The binder, a nanobody, covers a surface of the MEKHLA domain-containing protein from Spizellomyces where beta strands meet loops and stretches of helix. All structures and effects on binding below are computed estimates, not measurements.

Target sequence: MWYHTPTTLGNVHRAIVSFHHYFNQTLVPFTARPSKNELLKVADTVYALPFIFLTHTGTPTGGHDPIYNFGNEKALSVFGRTPAELLQFPSRLSAGPDERTRREDFMREVAVKGCVKDYDCIRVKKDGSPLKMWDGYVWNVRDESGEIVGQAAMFKKWQDQ

Starting nanobody: QVQLQESGGGLVQAGGSLRLSCAASGRTFSDLNFGWYRQAPGKERELVATISYDGYTHYADSVRGRFTIARDNAKNTVYLQMNSLNPEDTAVYYCNAIESVSIFAPEIQYWGQGTQVTVSS

Co-folded model of the target and the binder:
């Protein structure tokens, strides 16, 4: 499996632990200090979830270790992208804040609370056609010390527009 | 900020052709995904055609084979070539742009003011 690298397994596990931290719900059973086999089991379970699930790790610290996004099977299928295409997906935010209140409120809520639920959005599939996603969760991913090291998102519903 | 301005609409006989243009200004054009939508009086806006930032296209069934969407990154312009027009194509046509941004931030959409296309029988 393309996501079976130590870095990606760790990031997926941290996203699941952080989901529990922010939402007081357990999306996938996890162990706080997992073995390699437990990391594999969590990642394989997340990969097979019937929801769109995505992670983004933070900017590199200037070292040599790359920072990767993860997308589960459902996310890849719905967006029409291969793992390589997803991992090359532009991570840039738009230049400067837009004037739309909803975007500003979203960015403020995530910065203050670390998470948002009941999130909905429109994104584009590979062919440029619009995809609505909703019943969504966005949260910061924390490492073992509580430092923010990325973000994750999950959407339970979607529809081609 | 992105601003979109449509042009090229007008009155045309059935069977005729028009080319719509959507000029974009503001942030980097090559990062945007574009679409053409149309709205006839009393109807909901409907998708006509899309083109992704890297050139993949999609067409509504009602226009496939008659309309062509294209982008010119050097001129910051998106085109909709409309051939074999019929009266049912009469509508206000809107250009739309969607940023290719991180999925972890709200999507930003931009809309033009629209250009009228009228196809007489």
């Amino acid at each position: 499996m393309w996501y079976h690298t130590p870095t990606t397994l760790g990031n997926v596990h941290r996203a699941i632990v952080s989901f529990h931290h922010y939402f007081n719900q357990t999306l996938v059973p996890f162990t706080a200090r997992p073995s390699k086999n437990e990391l594999l089991k969590v990642a394989d379970t997340v990969y097979a979830l019937p929801f769109i699930f995505l992670t983004h790790t933070g900017t590199p610290t200037g070292g040599h270790d790359p920072i990767y996004n993860f997308g589960n099977e459902k996310a890849l299928s719905v967006f029409g992208r291969t793992p390589a295409e997803l991992l090359q997906f532009p991570s840039r935010l738009s230049a400067g804040p837009d004037e739309r209140t909803r975007r500003e409120d979203f960015m403020r809520e995530v910065a203050v609370k670390g998470c948002v639920k009941d999130y909905d959005c429109i994104r584009v599939k590979k062919d440029g056609s619009p995809l609505k996603m909703w019943d969504g969760y966005v949260w910061n991913v924390r490492d073992e010390s509580g430092e923010i090291v990325g973000q994750a998102a999950m959407f339970k519903k979607w529809q081609d527009q | 900020q992105v601003q979109l301005q449509e042009s090229g609409g007008g009155l045309v006989q059935a069977g005729g052709s028009l080319r719509l243009s959507c000029a974009a200004s503001g942030r980097t054009f090559s990062d945007l995904n574009f679409g053409w939508y149309r709205q006839a009086p009393g109807k909901e806006r409907e998708l006509v055609a899309t083109i992704s930032y890297d050139g993949y296209t999609h067409y509504a069934d009602s226009v496939r084979g008659r309309f062509t969407i294209a982008r010119d990154n050097a001129k910051n312009t998106v085109y909709l070539q409309m051939n074999s027009l019929n009266p049912e194509d009469t509508a206000v046509y809107y250009c739309n742009a969607i940023e290719s941004v991180s999925i972890f931030a709200p999507e930003i959409q931009y809309w033009g003011q629209g250009t009228q296309v009228t196809v007489s029988s």

Numbering runs sequentially along each chain, without an antibody scheme. Every change is in the binder, and each variant is compared with the parent sequence, the best design up to that point.

## Variant 1: position 107

The Glu107Val variant is expected to bind more weakly than the parent sequence. Glu107, in CDR3, rests against the target's Ile122 and hydrogen bonds to its backbone. Short, branched valine may fit this spot poorly, though the variant has no reliable placement on the target to confirm it. Glu107 stays.

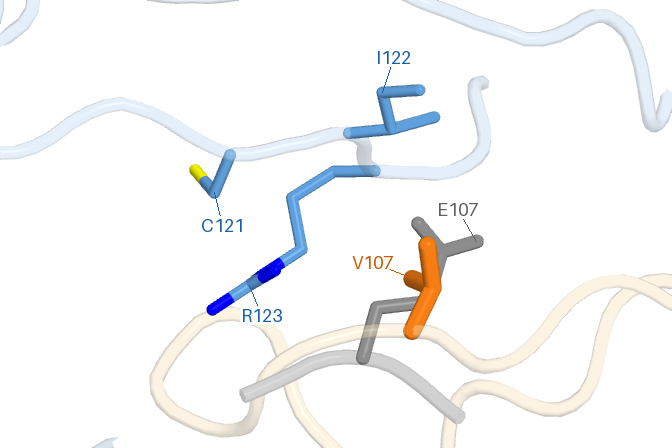
Glu107Val beside the target's Cys121, Ile122 and Arg123, with the old side chain gray, the new one orange and target residues blue. Dashes in these pictures mark polar contacts in a single prediction; the text goes by what most predictions agree on, which may be fewer bonds.

## Variant 2: CDR2 and CDR3

In the modelled complex, the variant with Ile51Tyr, Tyr56Trp, Ile103Tyr and Phe104Gln binds far less favorably. In the parent, Ile51 has no steady contact, and Tyr56 lies against the target's Lys126 and Asp127. Ile103 and Phe104 share a largely nonpolar site around the target's Leu54. Polar groups could be costly there, but the new pose is uncertain and no single change can be blamed. All four are dropped.

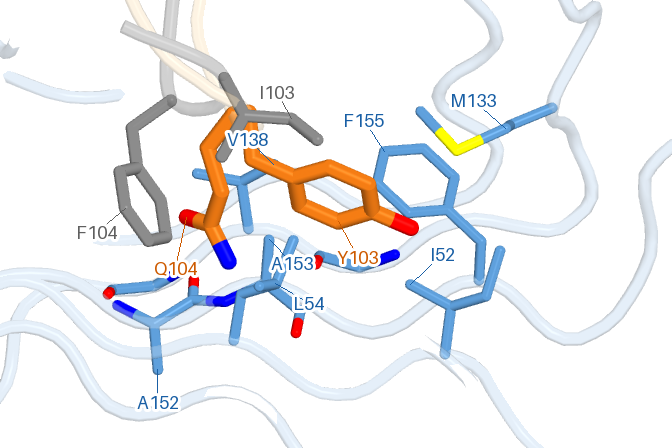
Phe104Gln and Ile103Tyr laid onto the parent's pose, near the target's Leu54, Met133, Val138, Ala153 and Phe155.

## Variant 3: position 109

Gln109Met likely leaves complex formation about the same, by prediction. Gln109, in CDR3, only grazes the target's Ile122, and methionine finds no steady partner. Elsewhere, the binder's Tyr53 meets the target's Pro90, and the backbones of Ser102 and Ile103 bond to the target's Arg123 and Tyr68, respectively, without net benefit. The parent is retained.

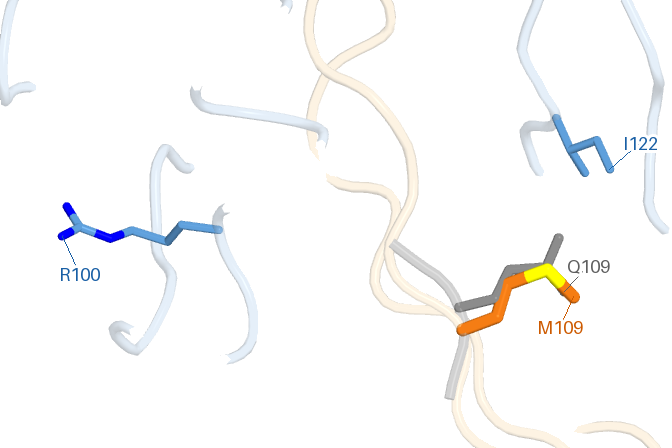
Gln109Met with the target's Arg100 and Ile122.

## Variant 4: position 50

Thr50Leu is predicted to impair binding. Thr50, in CDR2, hydrogen bonds to the backbone of the target's Asp127 and sits against Gly128 and Ser129. Leucine is bulkier and has no hydroxyl, which plausibly suits this close, polar contact badly. The variant's pose is unresolved, and Thr50 stays.

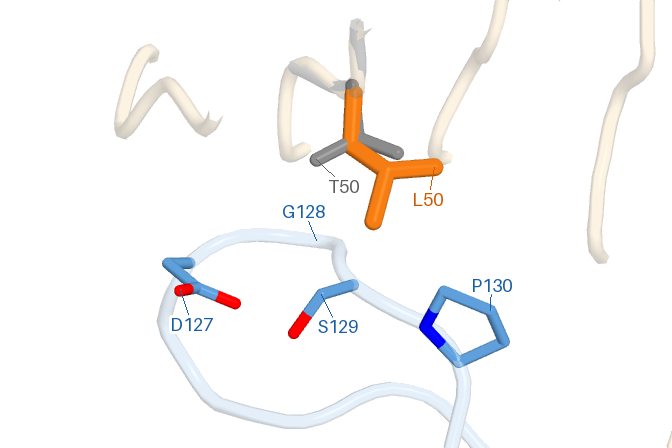
Thr50Leu laid onto the parent's pose, beside target residues Asp127 to Pro130.

## Variant 5: position 54

The Asp54Tyr variant will presumably show weaker binding in the prediction. Asp54, in CDR2, has no steady target contact at this stage, and the variant cannot be placed with confidence, so the contacts offer no explanation. Aspartate is kept.

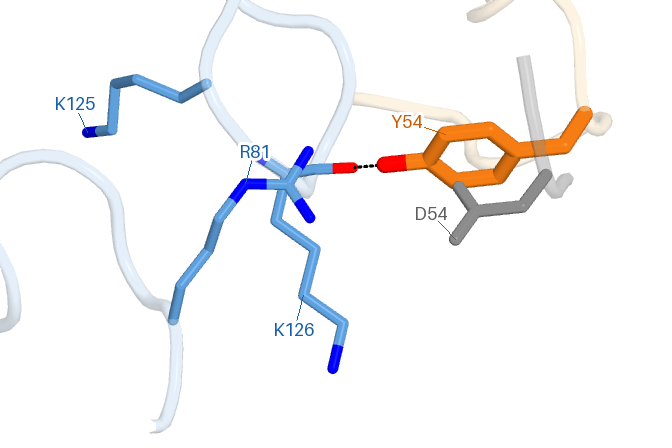
Asp54Tyr with the target's Arg81, Lys125 and Lys126.

## Variant 6: position 52

Modelled with the target, the Ser52Gln variant binds less favorably than the parent sequence. Ser52, in CDR2, brushes the target's loop and strand junction from Lys126 to Gly128. There may be too little room for glutamine, although no dependable pose shows a clash. The change is discarded.

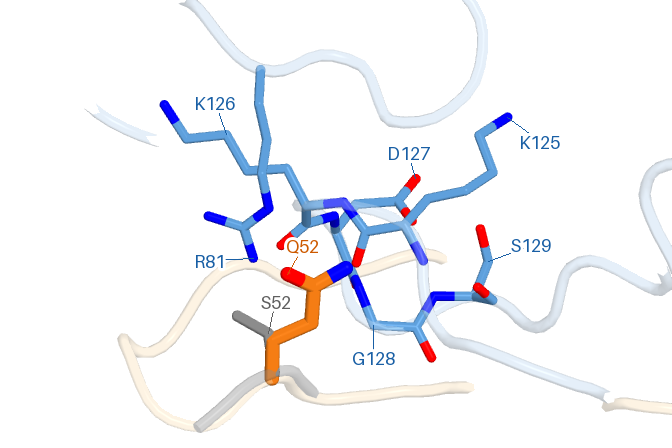
Ser52Gln laid onto the parent's pose, near the target's Arg81 and Lys125 to Ser129.

## Variant 7: position 109

Gln109Glu is computed to disfavor complex formation. It adds a negative charge with almost no change in shape, at a CDR3 residue that just reaches the target's Ile122. Charge is the natural suspect, but the pose is uncertain and no contact explains the loss. Gln109 stays.

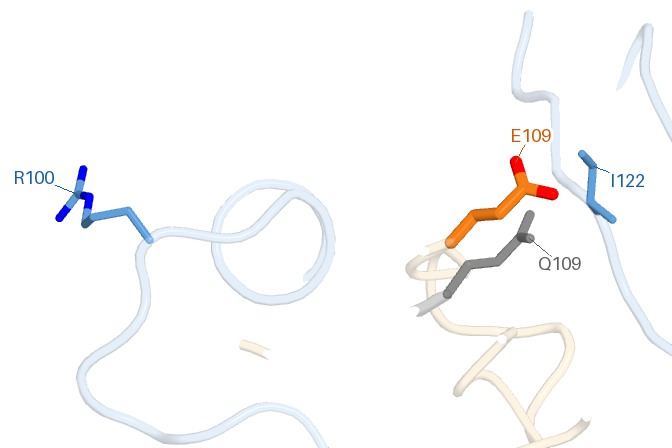
Gln109Glu with the target's Arg100 and Ile122.

## Variant 8: position 99

Glu99Leu is predicted to improve binding. The binder's Glu99, in CDR3, has only a glancing contact with the target's Arg103, and leucine makes no steady contact, so direct interactions do not account for the gain. Removing a charge or altering the loop's preferred shape may help. Leu99 enters the parent sequence.

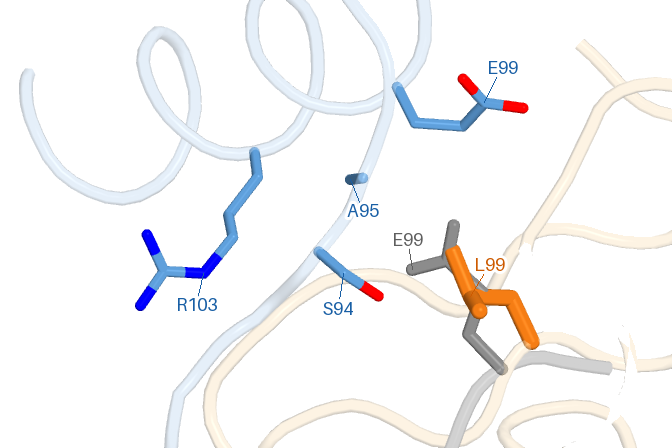
Binder Glu99Leu with the target's Ser94, Ala95, Glu99 and Arg103.

## Variant 9: CDR2 and CDR3

The variant combining Ser52Gly, Ile98Pro, Ser100Ile and Ile103Leu is expected to bind much more weakly. In the current parent, Ser52 bonds to the backbone of the target's Lys126, while Ile98 touches the target's Val124, Ser100 its Phe89, and Ile103 its Leu54 and Phe79. Glycine removes a hydroxyl and proline constrains the backbone, but with no trustworthy pose, any of the four changes could be responsible. None is kept.

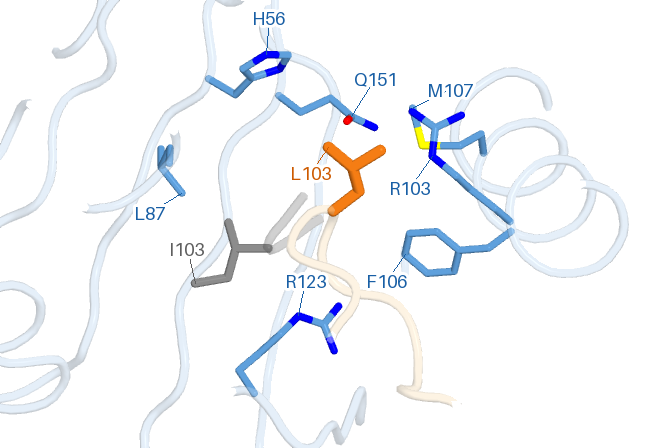
Ile103Leu laid onto the parent's pose, near the target's His56, Leu87, Phe106, Met107 and Arg123.

## Variant 10: position 106

In the computed complex, the Pro106Phe variant binds far less favorably. Pro106, in CDR3, nestles against the target's Arg103 and Phe106. Phenylalanine adds bulk and removes proline's backbone restraint, so crowding and a floppier loop are both plausible causes. The variant does not settle into a clear pose, and proline stays.

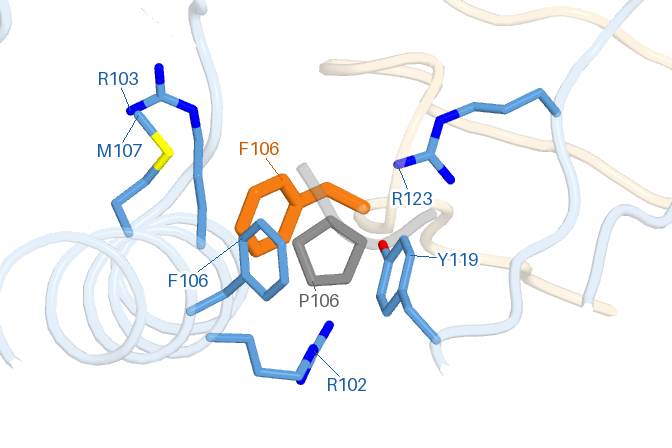
Pro106Phe laid onto the parent's pose, near the target's Arg102, Arg103, Phe106 and Met107.

## Variant 11: position 52

Ser52Gln, now on the Leu99 background, is predicted to strongly disfavor complex formation. Here Ser52 hydrogen bonds to the backbone of the target's Lys126, a bond that glutamine is probably too long to reproduce. The pose is again uncertain, but both tests suggest that a small side chain fits better. Ser52 stays.

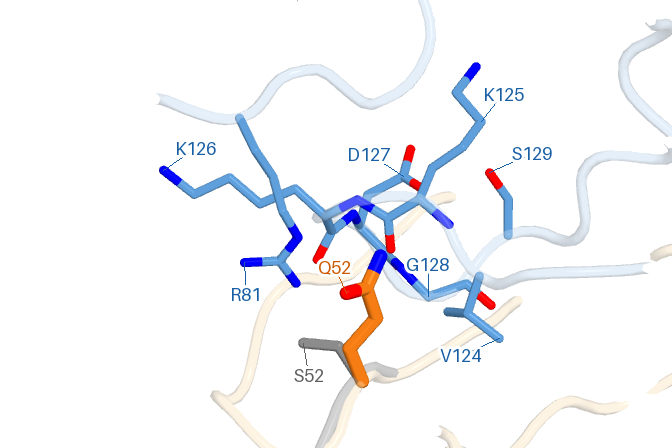
Ser52Gln laid onto the parent's pose, near the target's Arg81 and Val124 to Ser129.

## Variant 12: position 103

Ile103Val greatly improves predicted binding. Ile103, in CDR3, contacts the target's Leu54 and Phe79, with a backbone bond to Arg123. Val103 keeps Leu54, meets Tyr68 and Phe155, and bonds through its backbone to Tyr68 and Tyr119 instead. The binder's Ser102 also comes to rest against that Tyr68.

Losing one methylene seems to let the loop seat differently among the target's aromatic residues. The gain comes even though the binder's His58 loses its bond to the target's Asp127, and Glu107 loses both a contact with the target's Cys121 and a salt bridge to Arg123. Val103 is carried forward.

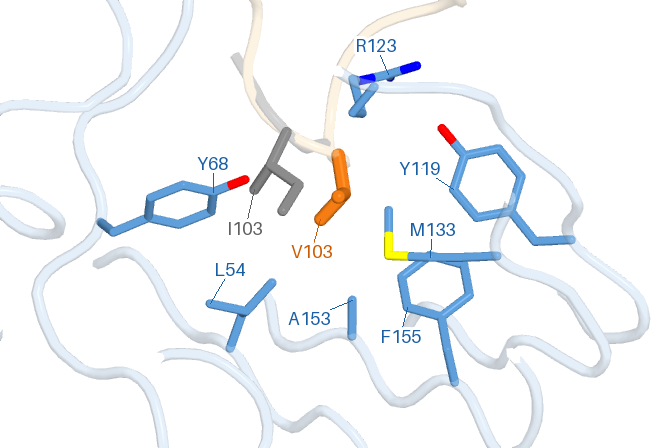
Ile103Val with the target's Leu54, Tyr68, Tyr119, Arg123 and Phe155.

## Variant 13: position 109

With Val103 in place, the Gln109Glu variant is expected to show much weaker binding. The faint contact with the target's Ile122 disappears, as does the bond from the binder's Thr50 to the backbone of the target's Ser129. These losses hardly explain so large a drop. Since methionine was tolerated earlier, the negative charge is the likelier problem. Gln109 stays.

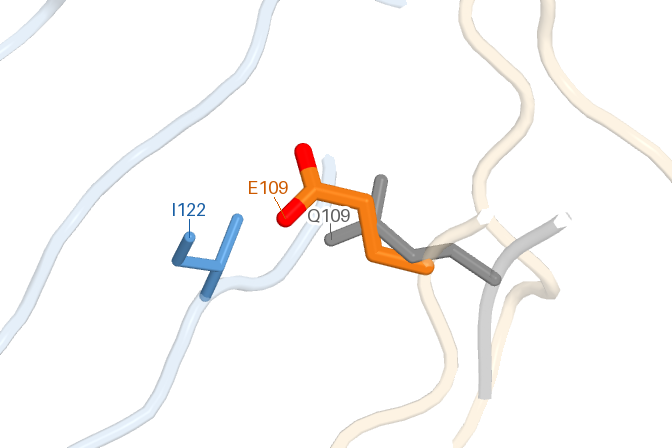
Gln109Glu with the target's Ile122.

## Variant 14: CDR2 and CDR3

In the model, the variant with Tyr56Phe, Val103Met, Phe104Met and Glu107Val binds far less favorably than the parent sequence. Phe56 preserves the contacts with the target's Lys126 and Asp127. Met103 reaches the target's Phe79 and Leu86 but gives up Phe155 and the backbone bond to Tyr119. Met104 loses the target's Thr55, Pro66, Val138 and Gln151, and Val107 still touches the target's Ile122 but no longer bonds to it.

The binder's Val101 also lets go of the target's Arg123. Flexible methionines may fill this site less well than valine and an aromatic ring, but their effects cannot be separated from the rest. All four changes are dropped.

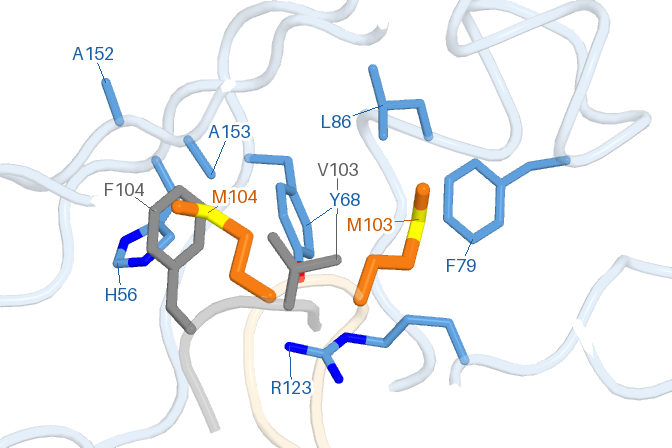
Phe104Met and Val103Met with the target's His56, Tyr68, Phe79, Leu86, Arg123 and Ala153.

## Variant 15: position 58

His58Asn likely favors complex formation, according to the prediction. His58, in CDR2, lies against the target's Asp127 and Ser129, whereas the smaller asparagine touches Asp127 alone. The binder's Asp54 gains a salt bridge to the target's Arg81, while Arg27 loses its bond to the target's Ser94 and Tyr56 leaves the target's Asp127. A small shift of CDR2 that allows the salt bridge could explain the gain. Asn58 is adopted.

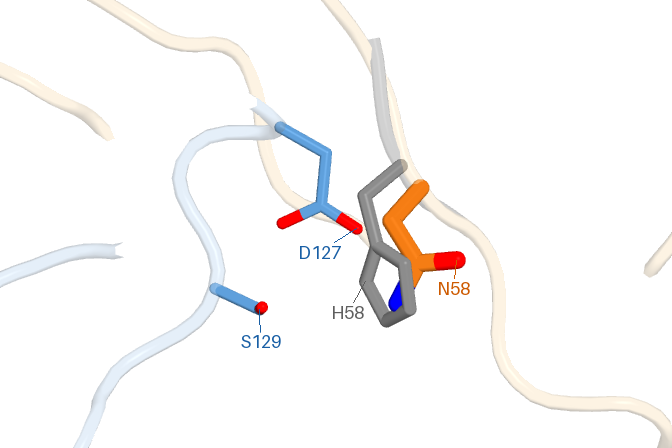
His58Asn with the target's Asp127 and Ser129.

## Variant 16: all three CDRs

Together, Asp31Asn, Tyr56Phe, Asn58His and Glu107Phe are predicted to improve binding. In CDR1, Asn31 trades a salt bridge with the target's Arg92 for hydrogen bonds to Ser94 and the Ser91 backbone. Phe56 stays against the target's Lys126, and the restored His58 bonds to the target's Asp127 and touches Ser129 again.

Phe107 keeps contact with the target's Ile122, and although the glutamate's hydrogen bond is gone, its own backbone now bonds to the target's Arg102 and Glu104. The binder's Pro106 moves from the target's Phe106 to Met107, Ser102 loses its bonds to the target's Asp65, and Asp54 comes near the like-charged target Glu85. No one change can claim the credit, and all four are carried forward.

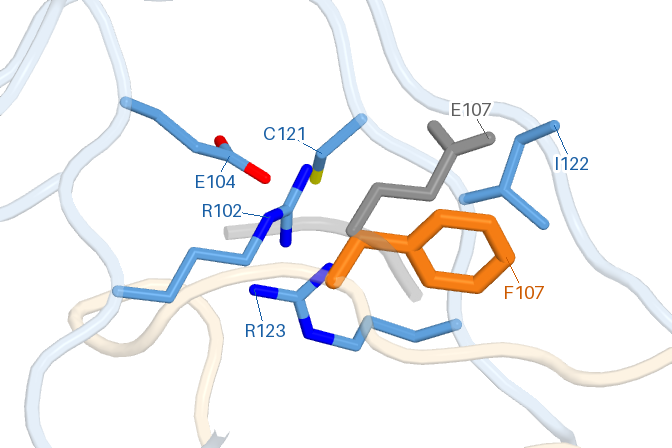
Glu107Phe with the target's Arg102, Glu104, Cys121, Ile122 and Arg123.

## Variant 17: CDR2 and CDR3

The variant with Tyr53Phe, Asp54Tyr, Ser100Ala and Phe104Leu is expected to bind far more weakly. In the parent, Tyr53 rests on the target's Pro90, Ser100 skims the same loop, and Asp54 pairs with the target's Arg81. Phe104 fills a pocket that includes the target's Leu54, His56, Tyr68, Val138 and Ala153. Losing the salt bridge or underfilling the pocket could each hurt, but the pose is unreliable and neither is tested alone. The parent stands.

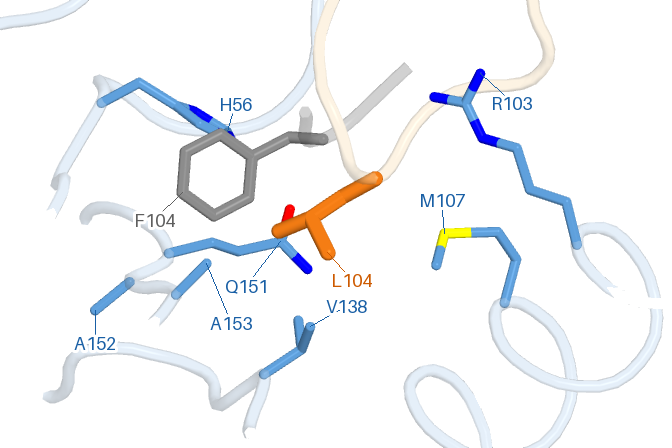
Phe104Leu with the target's His56, Val138, Gln151, Ala152 and Ala153.

## Variant 18: position 56

The modelled Phe56Leu variant binds far less favorably than the parent sequence. Leu56, in CDR2, still touches the target's Lys126 and adds Asp127, which the binder's Ser52 now meets too. However, Asp54 loses its salt bridge to the target's Arg81, along with its closeness to Glu85, and Asn33 leaves the target's Val124. A flat ring along the lysine side chain may help position the neighboring residues. Phe56 stays.

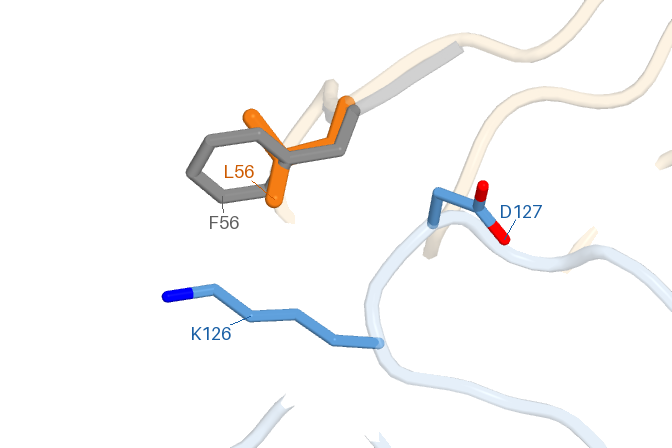
Phe56Leu with the target's Lys126 and Asp127.

## The resulting design

Variant 16 is the best overall, with a confidently modelled interface and far better predicted binding than the start. It carries Asp31Asn, Tyr56Phe, Glu99Leu, Ile103Val and Glu107Phe, with position 58 back at histidine.

Final nanobody: QVQLQESGGGLVQAGGSLRLSCAASGRTFSNLNFGWYRQAPGKERELVATISYDGFTHYADSVRGRFTIARDNAKNTVYLQMNSLNPEDTAVYYCNAILSVSVFAPFIQYWGQGTQVTVSS

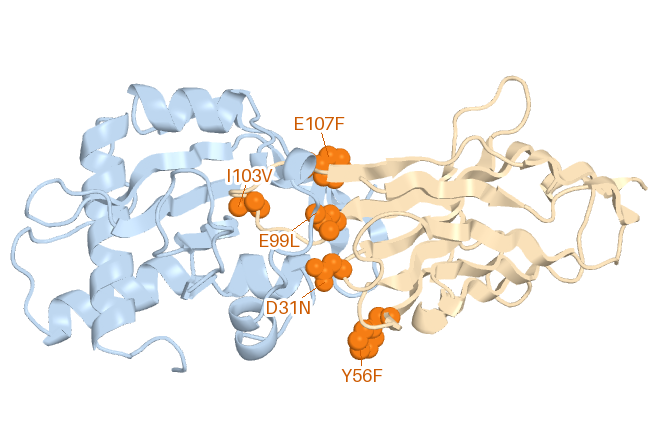
The whole final complex, with the target pale blue, the binder pale orange and side chains that differ from the start as orange spheres.

## What this target wants from a binder

The predictions favor a nonpolar CDR3 tip held by backbone hydrogen bonds to the target's Tyr68, Tyr119 and Arg123. Compact Val103, against the target's Leu54, Cys121 and Phe155, gives the clearest single gain. Phe104 fills the adjacent pocket, and every variant replacing it fares much worse, though always with other changes present. The models also prefer proline at binder position 106 and leucine over glutamate at 99. At 107, glutamate or phenylalanine can lie against the target's Ile122.

In CDR2, the predictions favor small hydroxyl side chains at 50 and 52 to bond with the target's backbone from Lys126 to Ser129, aspartate at 54 facing the target's Arg81, and an aromatic ring at 56 along its Lys126. Histidine and asparagine both appear in improved designs at 58, and CDR1 contributes a polar contact from position 31.

The changes to avoid, on these predictions, are added bulk at binder positions 50, 52 and 106, tyrosine at 54, leucine at 56, valine at 107 and a negative charge at 109.